# Fitting a nanobody to a Paenibacillus ligase

How does a protein grip a surface where acidic side chains lie beside greasy ones? Covering hydrocarbon releases water and is usually favorable, but covering a carboxylate is costly unless a polar partner replaces that water. This is the problem posed by a patch of helices and loops on our target, UDP-N-acetylmuramoylalanine--D-glutamate ligase from Paenibacillus, possibly represented here by a single domain.

Target sequence: MTIYIEFCTSNSYFGTDQALQKLEGQYDCQVIEYGCLTSCGQCYLMPFAYVDGDWVEAPTAEELYDKICRRLEALAEGREPED

Starting nanobody (VHH): QVQLQESGGGLVAAGGSLRLSCAASGNVDDLKHMGWYRQAPGKERELVASILHSGTARYADSVKGRFTISRDNAKNTVYLAMASLKPEDTAVYYCAASKKIILFRRLYREDAWDYWGQGTQVTVSS

Modelled complex:
Amino acid sequence: MTIYIEFCTSNSYFGTDQALQKLEGQYDCQVIEYGCLTSCGQCYLMPFAYVDGDWVEAPTAEELYDKICRRLEALAEGREPED
Amino acid sequence: QVQLQESGGGLVAAGGSLRLSCAASGNVDDLKHMGWYRQAPGKERELVASILHSGTARYADSVKGRFTISRDNAKNTVYLAMASLKPEDTAVYYCAASKKIILFRRLYREDAWDYWGQGTQVTVSS
């Protein structure tokens, strides 16, 4: 089963799209953009994504990327994600 | 692009040891994940062990405690040290590699791996 990293179009305001595109080059995952992933109000509050169905958020797109990397590293090692 | 060549297979008595090697050549920068699969006659290919570029290794339950995977990043070579061999370990052993970190849930899926070797036969006699 493919691992998906899902974000919404409006969240690209924070630079989420540019930050998350790098993940496909490093991890066996697929980054997918949706028009509306949750209620639309949340897309404007802060950077976020679903990582394998789990909500992950951070104050900046760069911090979101780092959080997701740590989560994916834990998943690659069979550990529980800490964030 | 990347070629994988296994070696070290052969015939060994039960309780014996073998060390398999897999040398990677071609465009070998950034091989992040390497591993060993095996396929016994009439069975599906199964993951035996995997190792990340960081050195983190995982093993199938059936080989845990008997097999050790290691890698030499300078030589782009992965090894499988097999000890306490049993007739049930008889199989063709395949080397696999990926330029991406493969997540735990996907390690057991053949389609997660980018490159495959041709295989080396290991036969364990009673």

Every structure and binding verdict here is computed, not measured. Numbering runs sequentially along each chain, without an antibody scheme. Each variant is made from and compared with the baseline, the best design so far. We begin with a nanobody that cannot be reliably placed on the target.

## 1. L103F/F104W

Keep or toss L103F/F104W? Keep; predicted binding improves, and this becomes the baseline. CDR3 now has a defined position, with Phe103 against target Ile3, Tyr27, Leu72, Leu75 and Ala76, while Trp104 makes no lasting contact. A broad, nonpolar ring plausibly suits that hydrophobic cluster, although the two swaps share the credit.

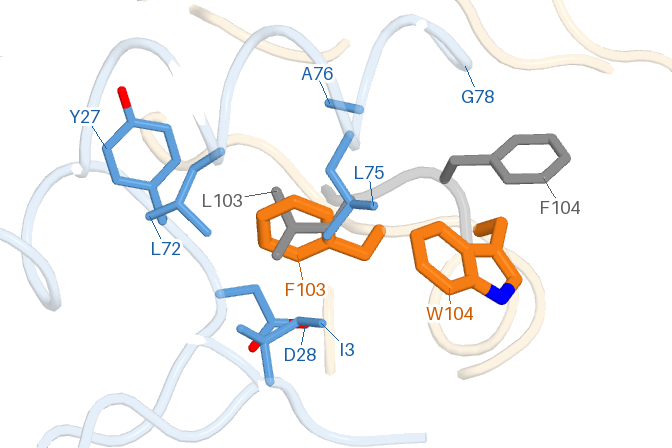
L103F/F104W near target Ile3, Tyr27 and Leu75, with old side chains gray, new ones orange and target residues blue. Dashes in these pictures mark polar contacts in a single prediction; the text goes by what most predictions agree on, which may be fewer bonds.

## 2. L52E/F103R

What happens when the binder carries L52E/F103R? Predicted binding deteriorates sharply, and the model loses its placement. In the baseline, CDR2's Leu52 rests on target Ala76 and Phe103 occupies the cluster. Both swaps put charge where hydrocarbon meets hydrocarbon, probably a costly exchange.

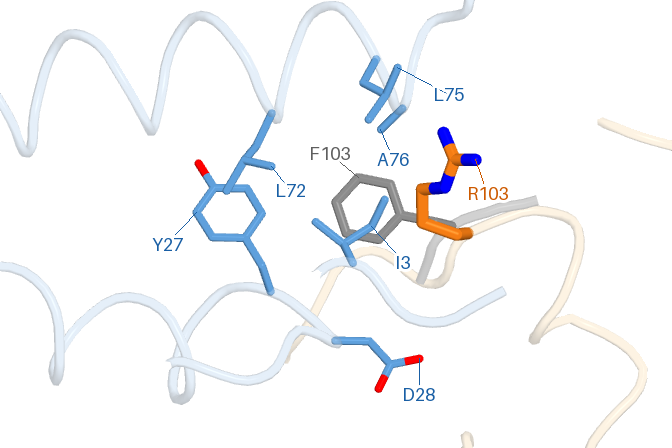
F103R, laid onto the earlier design's pose, with target Ile3, Tyr27, Leu72 and Leu75.

## 3. K100N/W104Y

Should K100N/W104Y be avoided? Yes, predicted binding drops steeply, leaving no dependable pose. CDR3's Lys100 hydrogen-bonds to the backbone of target Glu24 and lies along Gln26 and Tyr27. Asparagine may be too short for both jobs, though we cannot clear the swap at 104.

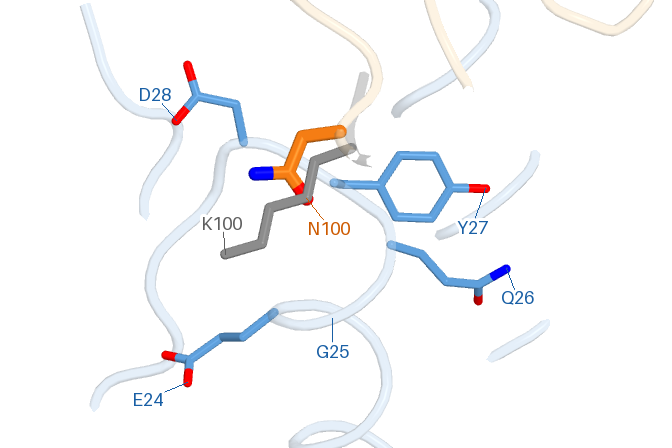
K100N beside target Glu24, Gln26 and Tyr27.

## 4. T56V/Y108D

True or false: T56V/Y108D changes binding very little? False; predicted binding improves, and both swaps carry forward. In CDR2, Thr56 hydrogen-bonds to target Glu77, whereas the similarly shaped Val56 simply leans against it. An exposed hydrogen bond competes with water, so losing it may cost little. CDR3 position 108 makes no steady contact either way, but could still contribute.

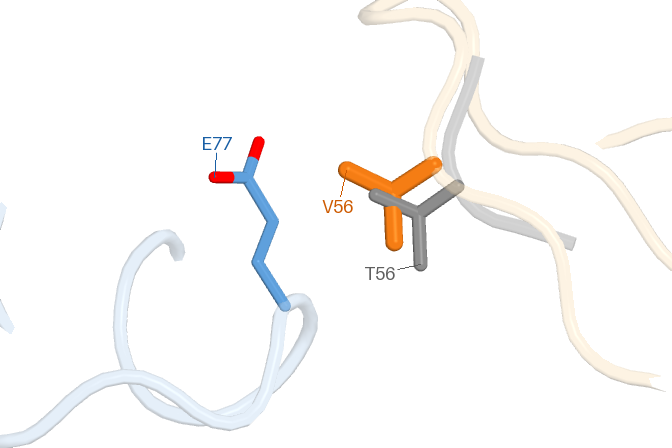
T56V beside target Glu77.

## 5. R105W

Is R105W one to keep or toss? Toss; predicted binding is far worse, and the pose becomes uncertain. This single swap isolates CDR3's Arg105, which lies against target Met1 and forms a salt bridge with target Asp52. Tryptophan offers surface, but apparently cannot replace a flexible, positively charged side chain.

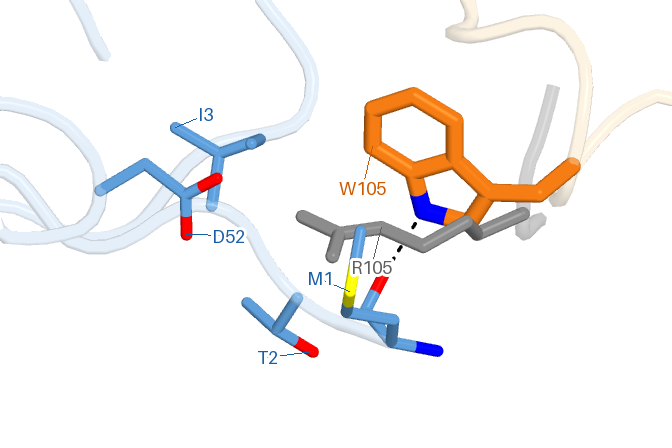
R105W near target Met1, Thr2, Ile3 and Asp52.

## 6. K32L/K99H

What does K32L/K99H do? Binding probably deteriorates badly, with no trustworthy placement. CDR1's Lys32 only grazes target Gln26, and CDR3's Lys99 brushes Gly25 and Gln26. Such faint contacts don't explain the loss, though removing positive charge near an acidic target might.

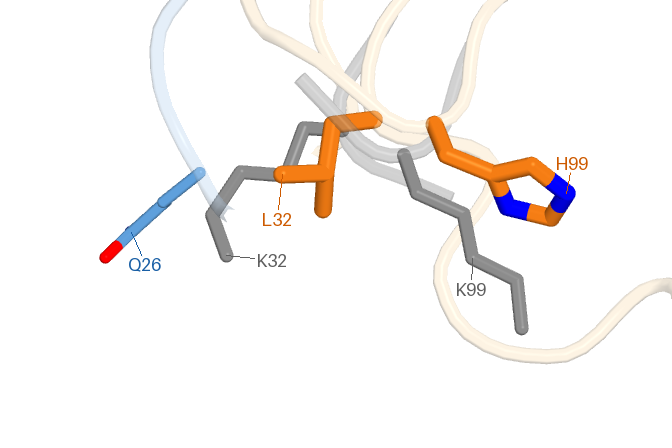
K32L/K99H near target Gln26.

## 7. L52I/R105G

Should we avoid L52I/R105G? Yes, predicted binding drops, although a pose survives. Ile52 only skims target Ala76 and Glu77, where leucine sits firmly on Ala76. Gly105 makes a backbone hydrogen bond with target Met1 but gives up the salt bridge to Asp52. Either loss could matter.

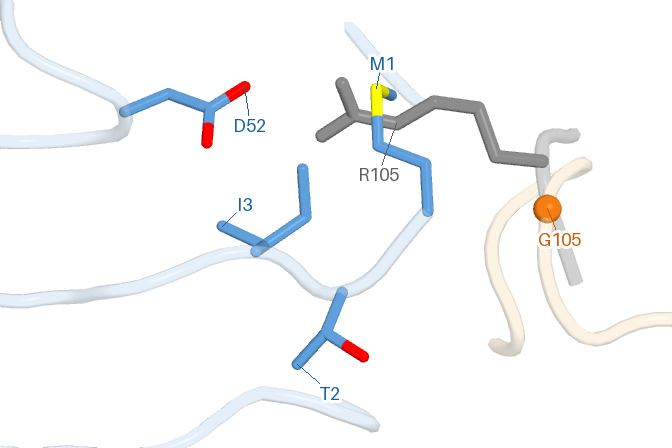
R105G near target Met1 and Asp52.

## 8. K32S/W104T

True or false: K32S/W104T leaves binding about the same? False; predicted binding deteriorates. Ser32 loses the faint contact with target Gln26, while Thr104 grazes Leu75, as tryptophan does, plus Ala76. Binder Arg105 gains contacts with target Thr2 and Ile3, but Leu52 leaves Ala76 and Ser54 loses its hydrogen bond to Glu77. The cost may therefore fall on CDR2, away from either swap.

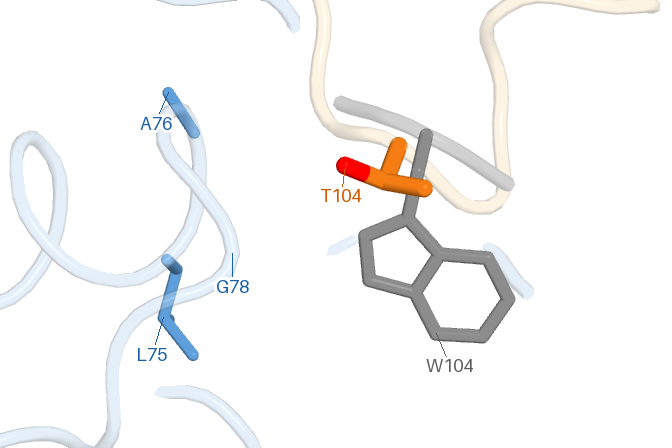
W104T beside target Leu75, Ala76 and Gly78.

## 9. K32T/S54R

Keep K32T/S54R, or toss it? Toss; modelled binding worsens greatly, and the placement is lost. Arginine might seem a natural partner for target Glu77, but it may be too bulky where little Ser54 makes its hydrogen bond. Binder Lys32 is also replaced again, so the blame stays divided.

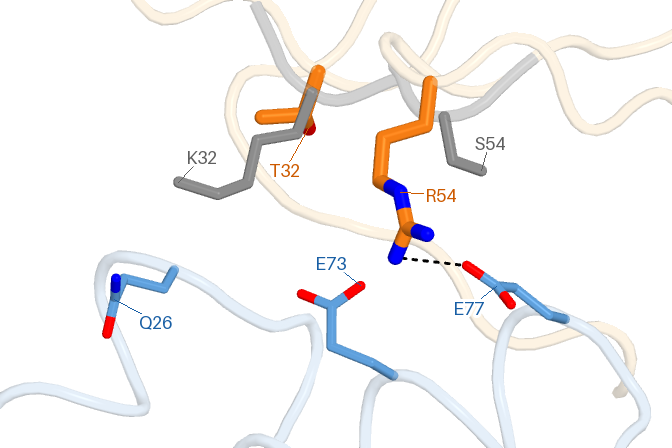
K32T/S54R near target Gln26, Glu73 and Glu77.

## 10. H33D/A112V

What happens to binding with H33D/A112V? It probably improves, giving a new baseline. CDR1 position 33 makes no steady contact before or after, and CDR3's Val112 grazes target Asp28 just as alanine does. Elsewhere, Phe103 reaches target Cys29, and Trp104 gains a backbone hydrogen bond with Ala76 and contact with Gly78, although Ser54 loses its bond to Glu77. Perhaps the swaps help seat CDR3.

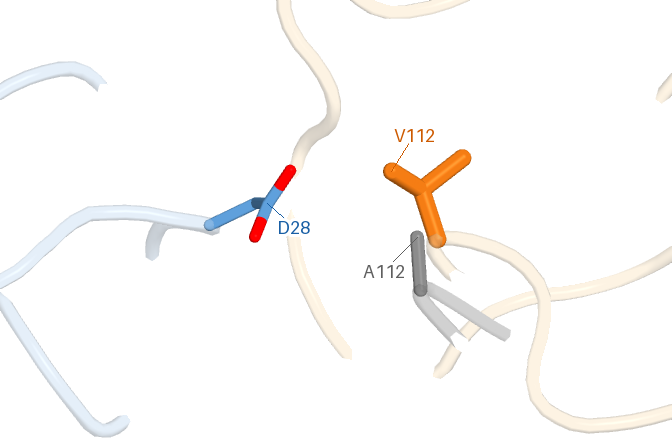
A112V beside target Asp28.

## 11. V56T/F103I

Is V56T/F103I best avoided? Yes, predicted binding drops. Thr56, Ser54 and Arg58 all gain hydrogen bonds to target Glu77. But Ile103 retains only target Ile3, Leu75 and Ala76, abandoning Tyr27, Asp28, Cys29 and Leu72, while Trp104 and Arg105 lose bonds to the target backbone. The new polar contacts seem poor compensation for an underfilled cluster.

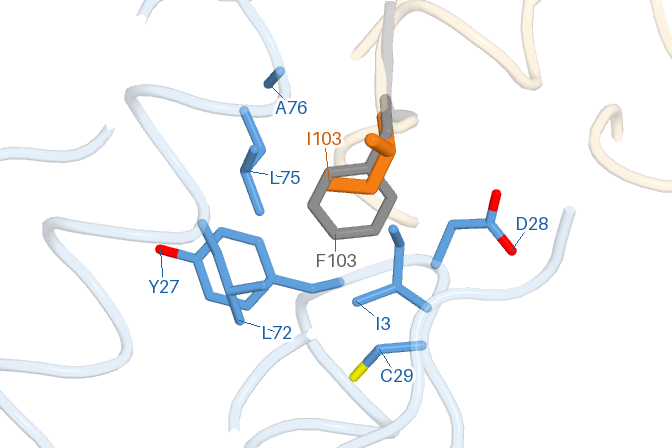
F103I among target Ile3, Tyr27, Cys29, Leu72 and Leu75.

## 12. S54Y/F103Y

True or false: S54Y/F103Y makes little difference? False; predicted binding deteriorates sharply. Tyr54 covers target Glu73 and Glu77 and hydrogen-bonds to the latter, which serine only brushes. Tyr103, however, keeps just target Ile3 and Leu75, and Trp104 and Arg105 each lose a bond to the target backbone. The added hydroxyl may fit the cluster poorly, or the bulk at 54 may displace the binder.

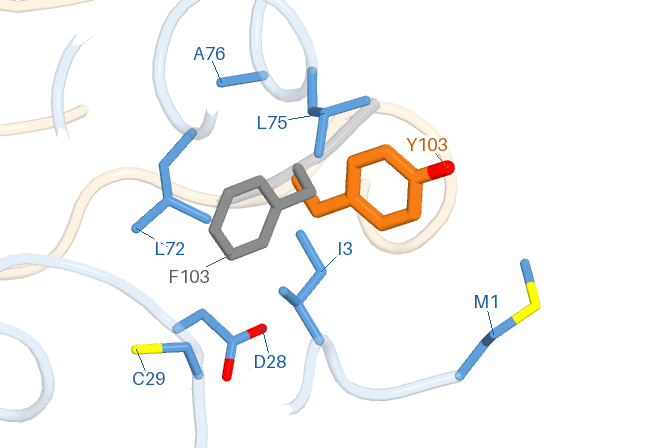
F103Y among target Ile3, Cys29, Leu72 and Leu75.

## 13. A57T

Do we keep or toss A57T? Keep; predicted binding improves, and the baseline moves again. Neither residue at this CDR2 position steadily touches the target. Ser54 regains its hydrogen bond to target Glu77, while Arg106 loses some packing against Asp28. Threonine may steady the CDR2 strand, but the contacts leave the reason open.

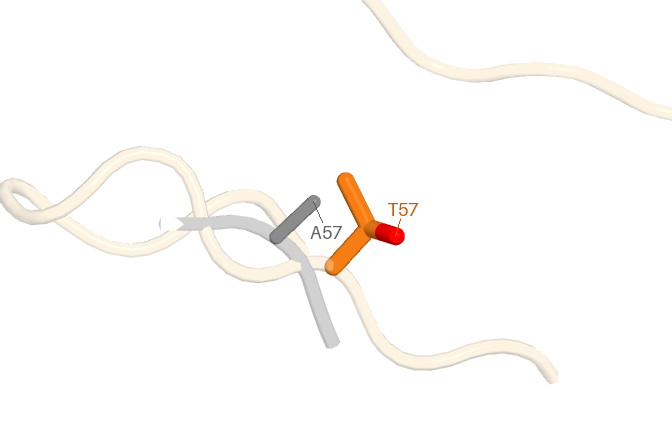
A57T, with no target residue close enough to be drawn.

## 14. F103V/R106H

What follows from F103V/R106H? Binding probably deteriorates severely, and no pose is convincing. Valine is much smaller than the ring spanning the cluster. Histidine, short and mostly neutral, replaces CDR3's Arg106, which lies on target Met1 and Thr2 and forms a salt bridge with Asp28. Two likely anchors go together.

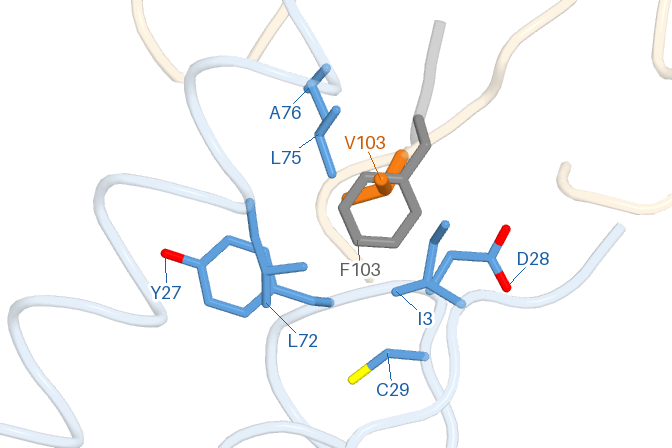
F103V among target Ile3, Tyr27, Leu72 and Leu75.

## 15. S54A/R105T

Should S54A/R105T be avoided? Yes, predicted binding falls steeply, and the placement becomes unreliable. Ala54 has no hydroxyl to offer target Glu77. Threonine likely cannot match Arg105, which by now hydrogen-bonds to the backbone of target Met1 and Thr2, touches Ile3 and pairs with Asp52.

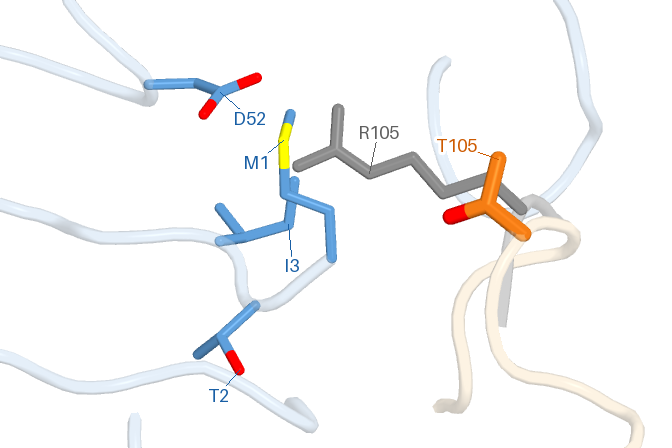
R105T near target Met1, Thr2, Ile3 and Asp52.

## 16. S54D

True or false: S54D hardly changes binding? False; predicted binding is far worse, with no settled pose. Here position 54 changes alone. Serine donates a hydrogen bond to target Glu77, whereas aspartate brings a second carboxylate, so repulsion is the likely cause.

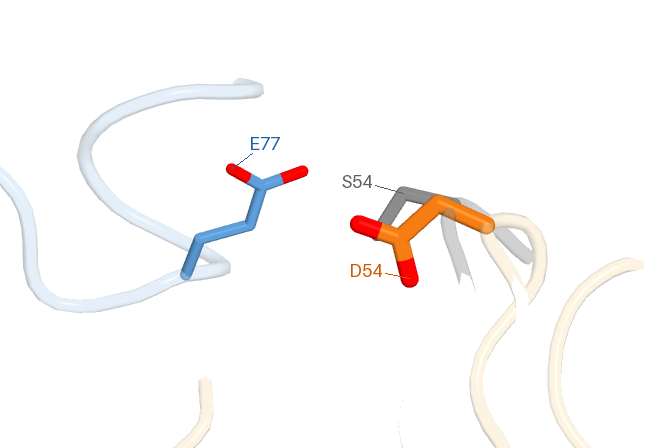
S54D beside target Glu77.

## 17. S54I/K100R

Keep or toss S54I/K100R? Toss; predicted binding worsens greatly. Ile54 forfeits the bond to target Glu77 and merely grazes Glu73, which binder His53 no longer hydrogen-bonds. Arg100 stays along target Gln26 and Tyr27 but loses lysine's bond to the Glu24 backbone. New contacts from Arg58, Arg106 and Val112 apparently cannot compensate, and preserving the charge at 100 does not preserve its fit.

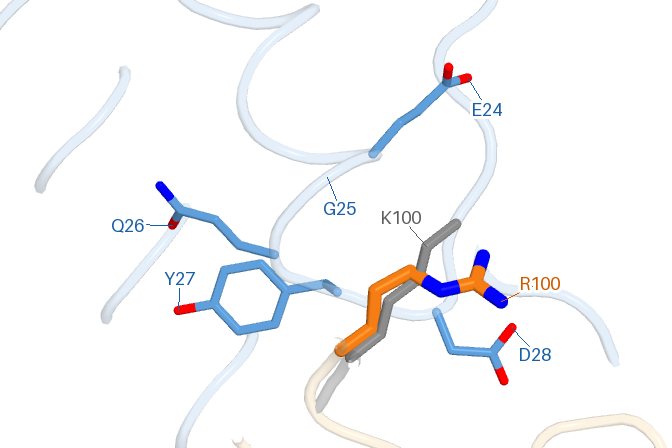
K100R beside target Glu24, Gln26, Tyr27 and Asp28.

## What this target wants

The best design is variant 13, carrying H33D/T56V/A57T/L103F/F104W/Y108D/A112V. It is predicted to bind far better than the start, with moderate confidence in its interface.

Final sequence: QVQLQESGGGLVAAGGSLRLSCAASGNVDDLKDMGWYRQAPGKERELVASILHSGVTRYADSVKGRFTISRDNAKNTVYLAMASLKPEDTAVYYCAASKKIIFWRRLDREDVWDYWGQGTQVTVSS

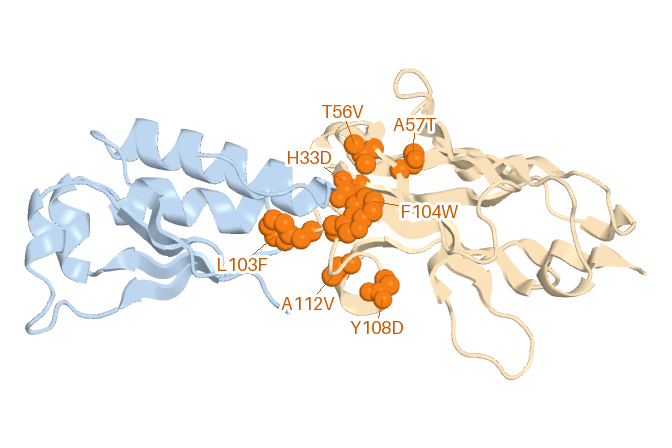
The final complex, target pale blue and binder pale orange, with side chains that differ from the start as orange spheres.

The predictions favor a CDR3 that sets a nonpolar ring among long, positively charged side chains. Phe103 spans the target's cluster around Ile3, Tyr27, Leu72 and Leu75; variants with smaller, hydroxylated or charged replacements all fare worse, though each carries a second swap. Arg105 and Arg106 pair with target Asp52 and Asp28, respectively, and Lys100 reaches the Glu24 backbone. Binder Ile101 makes backbone hydrogen bonds with target Gln26 and Asp28, as Trp104 does with Leu75 and Ala76.

In CDR2, the models favor Leu52 and Val56 against target Glu77, a small hydrogen-bond donor at 54, and His53 bonded to Glu73. Positions with little direct contact deserve attention too, as Thr57 shows.

The clearest things to avoid, on these predictions, are an acid at 54 and tryptophan in place of Arg105. Paired swaps also caution against bulk at 54, removing Lys32, and giving up the fit of Phe103 for extra hydrogen bonds at the rim.